# Reshaping a Nanobody Surface Against a GIY-YIG Nuclease Family Protein

The target is a bacterial GIY-YIG nuclease family protein, and the binder is a nanobody.

Target sequence: MPQHEYFVYIMASSTGTLYVGVTSNLEKRVVEHQQGLIEGFTKKYGCNKLIYFEQTSDVRSALEREKQIKNWRREKKQNLLKTLNPQWKDLSLEW

Starting nanobody, the first parent sequence, numbered sequentially from its first residue: QVQLQESGGGLVQAGGSLRLSCAASGNIDSDNMRGWYRQAPGKEREFVAAISSPGLTTYADSVKGRFTISRDNAKNTVYLQMNSLKPEDTAVYYCASNLWAYWGQGTQVTVSS

Predicted structure:
């Protein structure tokens, strides 16, 4: 298994509020969001569904991608999801 | 406007490899994903792989570990390296760009047993 992997991910609430993050341990970070262990936006808005992620071994690429996606208007984030996860399925349920 | 051209498809025996190419021309959005979908006869088009502008990737579960997407920004070209091919990989493979607003015409991949 690679020792250096990084994920840029999108969490969603039941009402469709979106949160973009980056982590080196996707499973742990998603569980922390779901358990309300991370103060701030995702806890405030209930963003506990993992609806998208991307992976790289290059931390600079991950940070650049997170910044890109965070700067997108909501509609552009939704367009990404239209073709890759149109039903907004919780991807953590497949773990 | 973007134009996409796939190449590299063909007939290969199970267990073999192919490398697909998708060359792009025109106004490519630098912060969007490029990707591959496939459609087998009688089935809906399904996602295969995607790569972002800085190089992050995502794959369908059915191809993880066997397929690798990559990009050559100097040539505006995206590749799909397909290893350990199975008959169920038989399909027309399409590339897409700019949040899937643009699609190529497709290239046939046939994997014989």

Every structure and every effect on binding described here was computed by a structural model; these are plausible predictions, and none has been measured.

## Leu56 in CDR2 and Asn32 in CDR1

The first variant carried a single CDR2 mutation, Leu56 to Ile. Following Leu56 to Ile, the binder–target complex was predicted to show severely impaired binding, so the parent sequence was kept. In the parent, Leu56 touched seven target residues: Val8, Glu54, Gln55, Thr56, Ser61, Ala62 and Arg65. With Ile56 the model could not place the binder reliably, so no new contacts can be read. Ile is as greasy as Leu and about the same size, but it branches closer to the backbone. The likely inference is that this crowded spot is sensitive to side-chain shape.

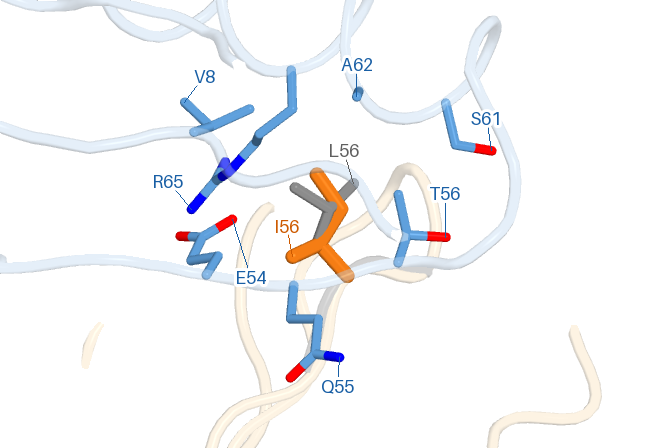
Close-up of Leu56 to Ile laid onto the parent's pose, with the old side chain gray, the new one orange, and target residues including Val8, Glu54, Gln55 and Arg65 blue. These views use one predicted model apiece and draw its polar contacts as dashes; the text counts only contacts that most of the models share.

The next variant changed CDR1, with Asn32 to Leu. So, the Asn32 to Leu variant versus the parent sequence: the variant was predicted to bind much weaker, and the parent stayed in place. Asn32 had no lasting contact with the target. Leu32 did gain one, against the target's Lys76. An extra contact would not by itself suggest a loss, so the contacts leave much of this result unexplained. One possible reason is that a greasy side chain is a poor neighbor for a charged lysine.

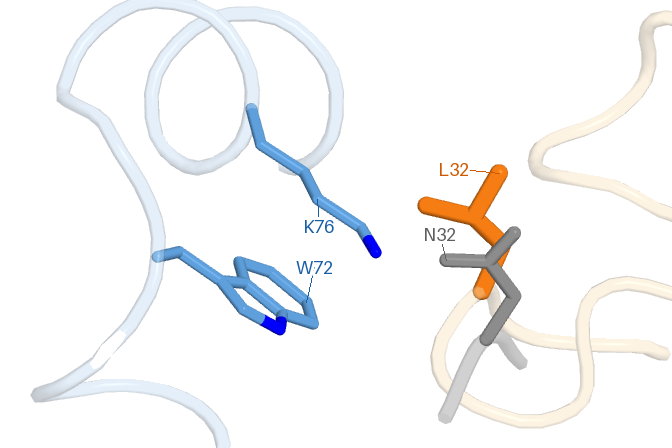
Close-up of Asn32 to Leu, with the target's Trp72 and Lys76.

## The CDR2 tip, CDR3 and the CDR1 aspartates

Two mutations came together in the next variant: Ser53 to Gly in CDR2 and Leu99 to Arg in CDR3. All told, this variant was predicted to bind the target far more weakly, and the parent was retained. Before the change, Ser53 hydrogen-bonded to the target's Gln68, while Leu99 sat against Lys76 and Leu80. Afterward, neither position had a trustworthy placement. Arg99 would bring a positive charge toward the positive Lys76, which probably disfavors the complex. Because the two mutations were made together, the loss cannot be assigned to either one.

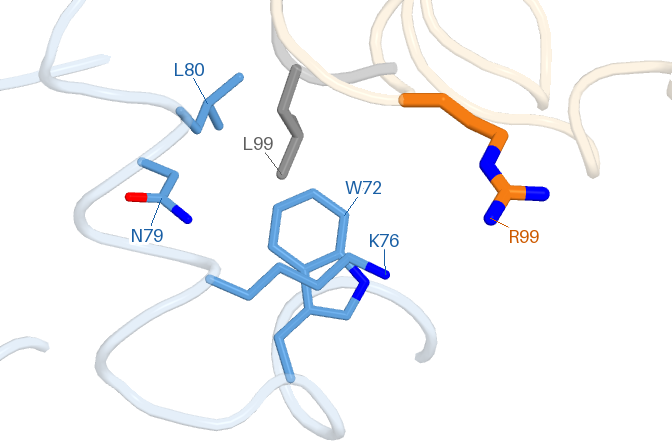
Close-up of Leu99 to Arg laid onto the parent's pose, with the target's Trp72, Lys76, Asn79 and Leu80.

Another pair followed: Asp29 to Glu in CDR1 and Pro54 to Phe in CDR2. The complex formed by the target and the binder bearing both mutations was predicted to be much looser than with the parent sequence, which was again kept. Asp29 had formed a salt bridge with the target's Lys76. Pro54 had made a hydrogen bond to Ser61 through its own backbone and had touched Ser61, Glu64 and Arg65. The model found no dependable arrangement for Glu29 or Phe54. Phe is much bulkier than Pro and may not fit there, but this pair alone cannot show which mutation did the damage.

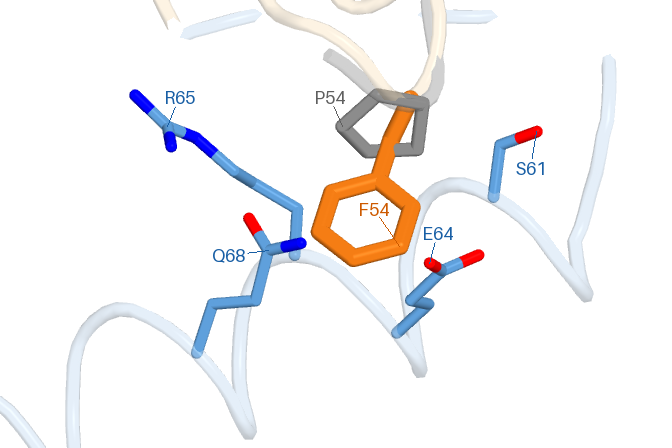
Close-up of Pro54 to Phe laid onto the parent's pose, with the target's Ser61, Glu64, Arg65 and Gln68.

The next variant paired two CDR2 mutations, Pro54 to Gln and Leu56 to Tyr. Following these mutations, binding to the target was predicted to be strongly reduced, and the parent did not change. Pro54 again gave up its contacts with Ser61, Glu64 and Arg65, and Leu56 its broad contact with seven target residues. Neither replacement settled into a pose that could be trusted. Tyr is larger than Leu and carries a polar hydroxyl, so it was probably a poor fit among so many close neighbors. The share owed to Gln54 remains unknown.

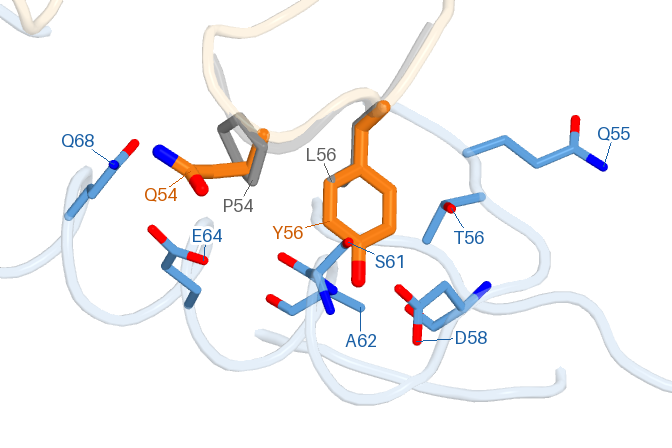
Close-up of Pro54 to Gln and Leu56 to Tyr laid onto the parent's pose, with target residues including Gln55, Ser61, Ala62 and Gln68.

A single CDR1 mutation came next, Asp29 to Glu. Following Asp29 to Glu, the binder–target complex was predicted to show severely impaired binding, and the parent was left as it was. This mutation had appeared earlier beside Pro54 to Phe; here it was costly by itself. Asp29 paired with Lys76 in the parent, whereas the position of Glu29 could not be modelled with confidence. Glu keeps the negative charge, so charge alone cannot account for the drop. The extra length of its side chain is the likelier problem.

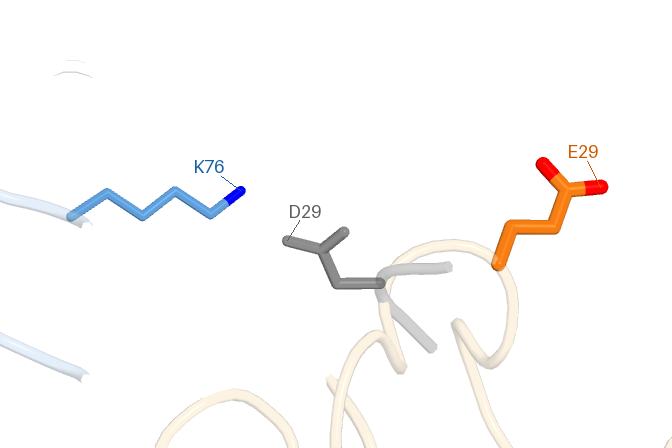
Close-up of Asp29 to Glu laid onto the parent's pose, with the target's Lys76.

The neighboring CDR1 aspartate was then changed, Asp31 to Gln. So, the Asp31 to Gln variant versus the parent sequence: the variant was predicted to bind much weaker, and the parent remained. Asp31 did several jobs at once. Its backbone hydrogen-bonded to the target's Arg65, and its side chain formed a salt bridge with Lys76 and lay against Trp72. No firm placement emerged for Gln31. Gln is polar but uncharged, so the loss probably reflects the missing negative charge opposite Lys76.

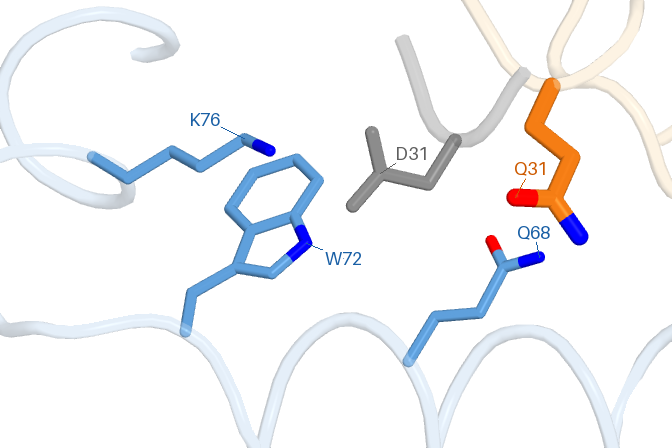
Close-up of Asp31 to Gln laid onto the parent's pose, with the target's Gln68, Trp72 and Lys76.

## Positions 33 and 58, with the CDR2 tip

The next variant combined Met33 to Leu in CDR1 with Thr58 to Asn in CDR2. All told, this variant was predicted to bind the target more strongly, and it became the new parent sequence. Met33 had touched Glu54 and Leu80; Leu33 instead met two greasy residues, Leu80 and Leu84. Thr58 had made only faint contact with Tyr52 and Phe53. The side chain of Asn58 hydrogen-bonded to the backbone of Phe53 and also rested against Leu84. The gain plausibly comes from better-matched polarity at these positions, but the two mutations were not separated.

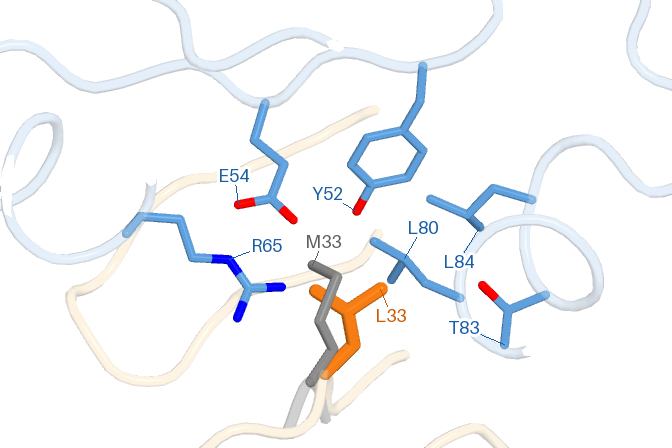
Close-up of Met33 to Leu, with target residues including Glu54, Leu80, Thr83 and Leu84.

On this new parent, Arg34 to Met in CDR1 was joined by Pro54 to Gln in CDR2. The complex formed by the target and the binder bearing both mutations was predicted to be much looser than with the parent sequence, which was carried on unchanged. Position 34 had no steady target contact before or after. Gln54 kept the backbone hydrogen bond to Ser61 and the contacts with Ser61 and Glu64, but lost those with Arg65 and Gln68. Nearby, Ser53 lost its hydrogen bond to Gln68. These losses fit a weaker complex, though they may not explain so large a drop, and Met34 may have contributed.

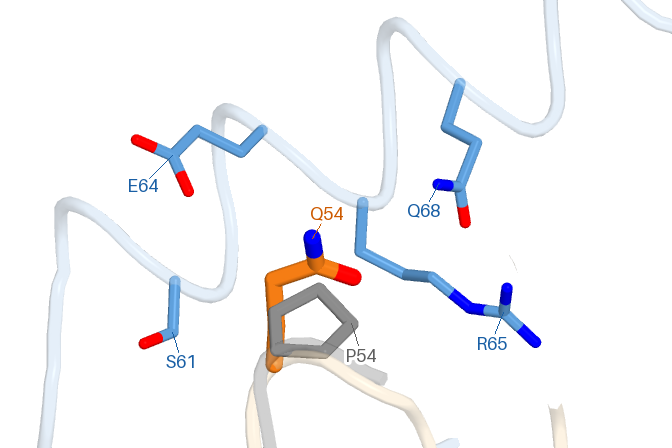
Close-up of Pro54 to Gln, with the target's Ser61, Glu64, Arg65 and Gln68.

Two CDR2 mutations followed, Ser53 to Gly and Asn58 to Ser. Following these mutations, binding to the target was predicted to be strongly reduced, and the parent was not replaced. In the parent, Ser53 hydrogen-bonded to Gln68, while the side chain of Asn58 bonded to the backbone of Phe53 and touched Leu84. The altered loop had no convincing pose. Gly has no side chain with which to hold Gln68, and Ser is shorter than Asn, so both changes probably left less to grip with. Their separate costs are unknown.

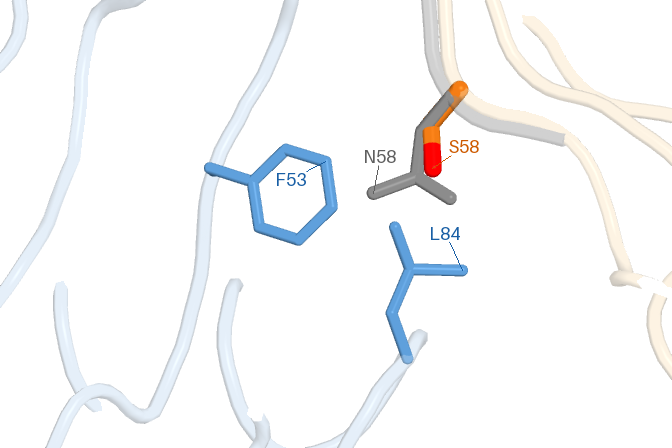
Close-up of Asn58 to Ser laid onto the parent's pose, with the target's Phe53 and Leu84.

The next variant returned to CDR1 with Asp31 to Trp. Following Asp31 to Trp, the binder–target complex was predicted to show severely impaired binding, and the parent was kept. Asp31 still had its backbone hydrogen bond to Arg65, its salt bridge with Lys76 and its contact with Trp72. Trp31 could not be placed reliably. As with Gln at this position, the negative charge facing Lys76 was gone, which is the simplest likely reason.

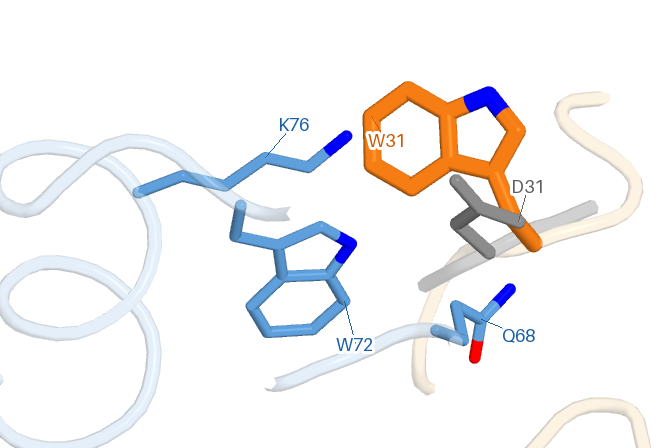
Close-up of Asp31 to Trp, with the target's Gln68, Trp72 and Lys76.

## Leu99 and Ala101 in CDR3

Two CDR3 mutations were made together, Leu99 to Phe and Ala101 to Lys. So, this variant versus the parent sequence: the variant was predicted to bind tighter, and it became the new parent. Leu99 had touched Asn79, Leu80 and Thr83. Phe99 kept all three and added Trp72 and Lys76, probably because its larger aromatic ring covers more surface. Position 101 had no steady contact either way. Elsewhere, Asp31 gained contact with Gln68 while Pro54 lost it. The contacts point to Phe99, but Lys101 was never tested apart from it.

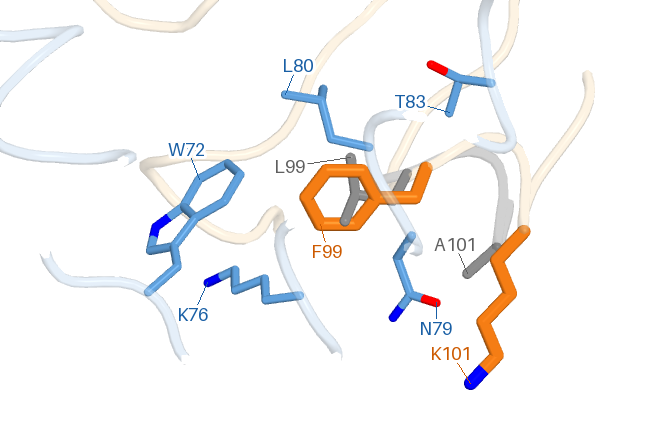
Close-up of Leu99 to Phe and Ala101 to Lys, with the target's Trp72, Lys76, Asn79, Leu80 and Thr83.

## CDR1 revisited, with Ser52 in CDR2

Position 33 was changed next, Leu33 to Phe. All told, the Leu33 to Phe variant was predicted to bind the target far more weakly, and the parent stood. Leu33 rested against Leu80 and Leu84, whereas Phe33 had no reliable placement. Phe is greasy too, so polarity is not the obvious fault; its larger, rigid ring was probably too big for this site.

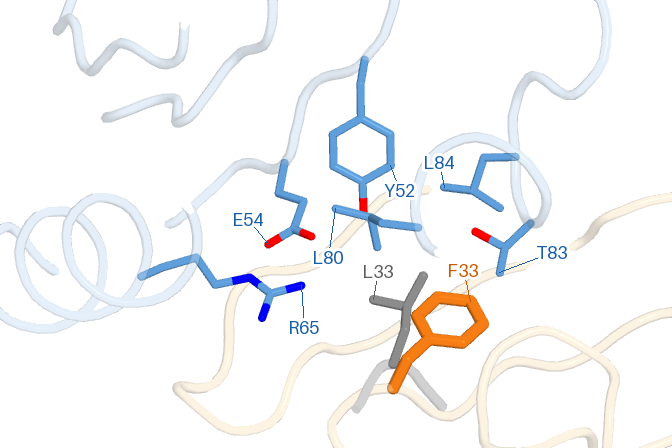
Close-up of Leu33 to Phe laid onto the parent's pose, with target residues including Glu54, Leu80, Thr83 and Leu84.

In CDR2, the next variant carried Ser52 to Gly. The complex formed by the target and the binder bearing Ser52 to Gly was predicted to be much looser than with the parent sequence, which was retained. Ser52 had hydrogen-bonded to the target's Glu54 and touched Arg65. Gly52 gave no dependable pose. Since Gly has no side chain, the loss of that polar contact is a likely cause.

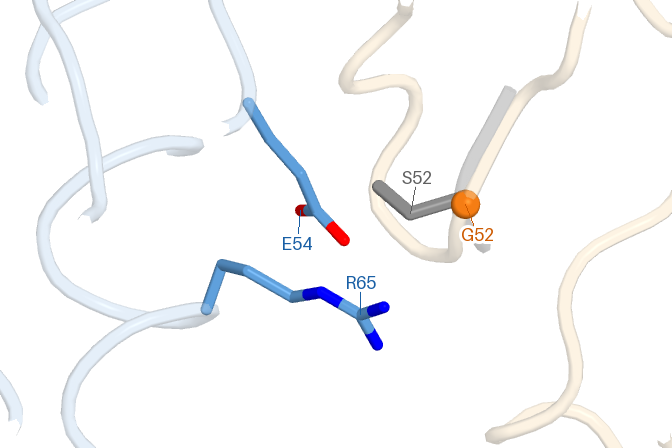
Close-up of Ser52 to Gly, with the target's Glu54 and Arg65.

Two CDR1 mutations were then combined, Asp29 to Asn and Leu33 to Asp. Following these mutations, binding to the target was predicted to be strongly reduced, and the parent was unchanged. Asp29 had its salt bridge with Lys76, and Leu33 its contacts with Leu80 and Leu84; neither replacement could be positioned with confidence. Charge seems misplaced at both sites: Asn29 removes it opposite a lysine, and Asp33 adds it beside two leucines. The pair does not reveal which mattered more.

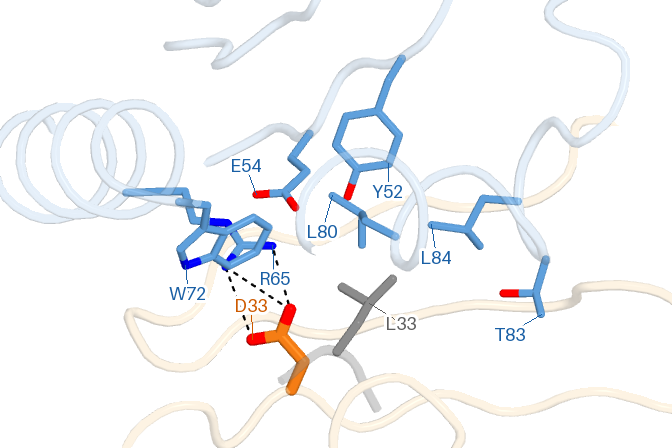
Close-up of Leu33 to Asp, with target residues including Glu54, Trp72, Leu80 and Leu84.

A lone mutation at the same position followed, Leu33 to Arg. Following Leu33 to Arg, the binder–target complex was predicted to show severely impaired binding, and the parent was kept. The contacts of Leu33 with Leu80 and Leu84 had no trustworthy counterpart for Arg33. A long, positively charged side chain is probably unwelcome next to two leucines.

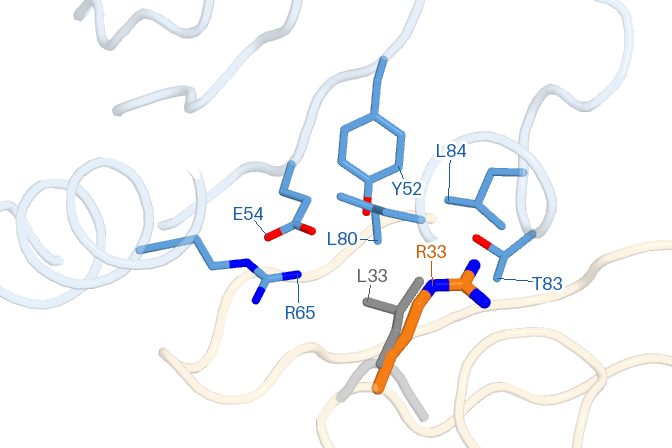
Close-up of Leu33 to Arg laid onto the parent's pose, with target residues including Glu54, Leu80, Thr83 and Leu84.

The next variant carried Asn32 to Ser. So, the Asn32 to Ser variant versus the parent sequence: the variant was predicted to bind tighter, and it became the new parent. Neither Asn32 nor Ser32 had a steady target contact. Around them, Asp31 lost its contact with Gln68 and a hydrogen bond to Trp72, and Phe99 lost its contact with Trp72. The contacts therefore do not explain the gain.

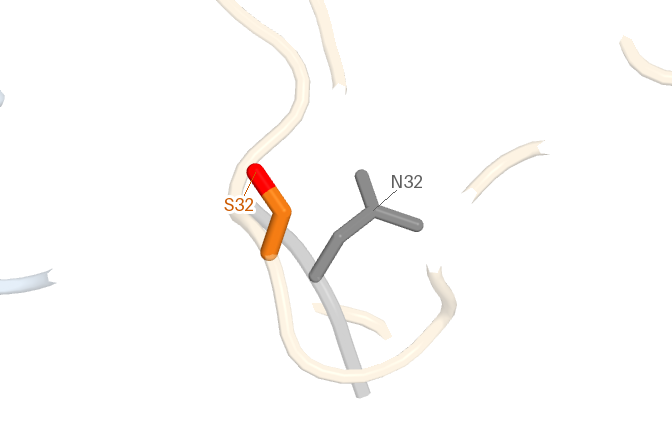
Close-up of Asn32 to Ser, where no target residue lies close enough to be drawn.

That was the last variant, and it is the best design overall. It carries Asn32 to Ser, Met33 to Leu, Thr58 to Asn, Leu99 to Phe and Ala101 to Lys, and it is predicted to bind much more tightly than the starting nanobody, through a confidently modelled interface.

Final nanobody: QVQLQESGGGLVQAGGSLRLSCAASGNIDSDSLRGWYRQAPGKEREFVAAISSPGLTNYADSVKGRFTISRDNAKNTVYLQMNSLKPEDTAVYYCASNFWKYWGQGTQVTVSS

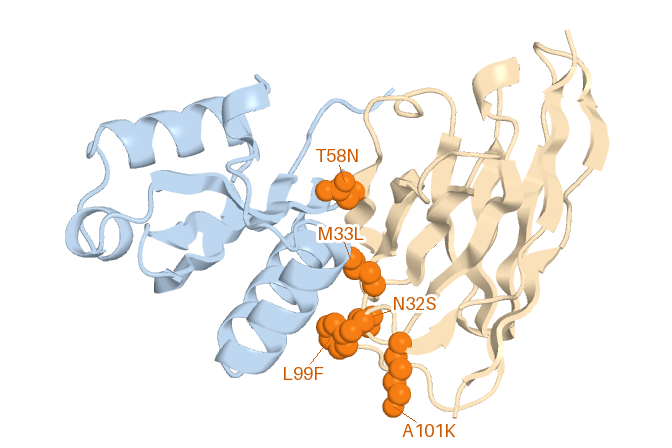
The whole final complex, with the target pale blue, the binder pale orange, and the side chains that differ from the start shown as orange spheres.

## What this target wants from a binder

The predictions favor negative charge in CDR1 opposite the target's Lys76. At position 31, Asp was preferred to both Gln and Trp. At position 29, Asp was preferred to the longer Glu, although its salt bridge is not among the final design's contacts. Position 33 favors a medium-sized greasy side chain facing Leu80 and Leu84: Phe, Arg and, in a pair, Asp all fared much worse than Leu. Position 32 favors small, polar Ser over Asn, and Asn over Leu, for reasons the contacts do not settle.

In CDR2, Leu56 carries the widest contact, and neither Ile nor, in a pair, Tyr could stand in for it. Ser52 is best left with its side chain. Pro54, Ser53 and Asn58 also look worth keeping, with less certainty, because their replacements were always tested in company. In CDR3, a large aromatic residue at position 99 is favored over Leu, though it arrived together with Lys101; a positive charge there, tested only in a pair, looks unwise near Lys76.

Several contacts were never challenged: Tyr37 and Trp100 bond to the backbone of Thr83, Phe47 meets Leu84, and Thr57 bonds to the backbone of Gln55. Keeping them is the cautious choice. The binder's Asp61 sits near the target's Glu94, two like charges that may repel, and no variant tested a change there.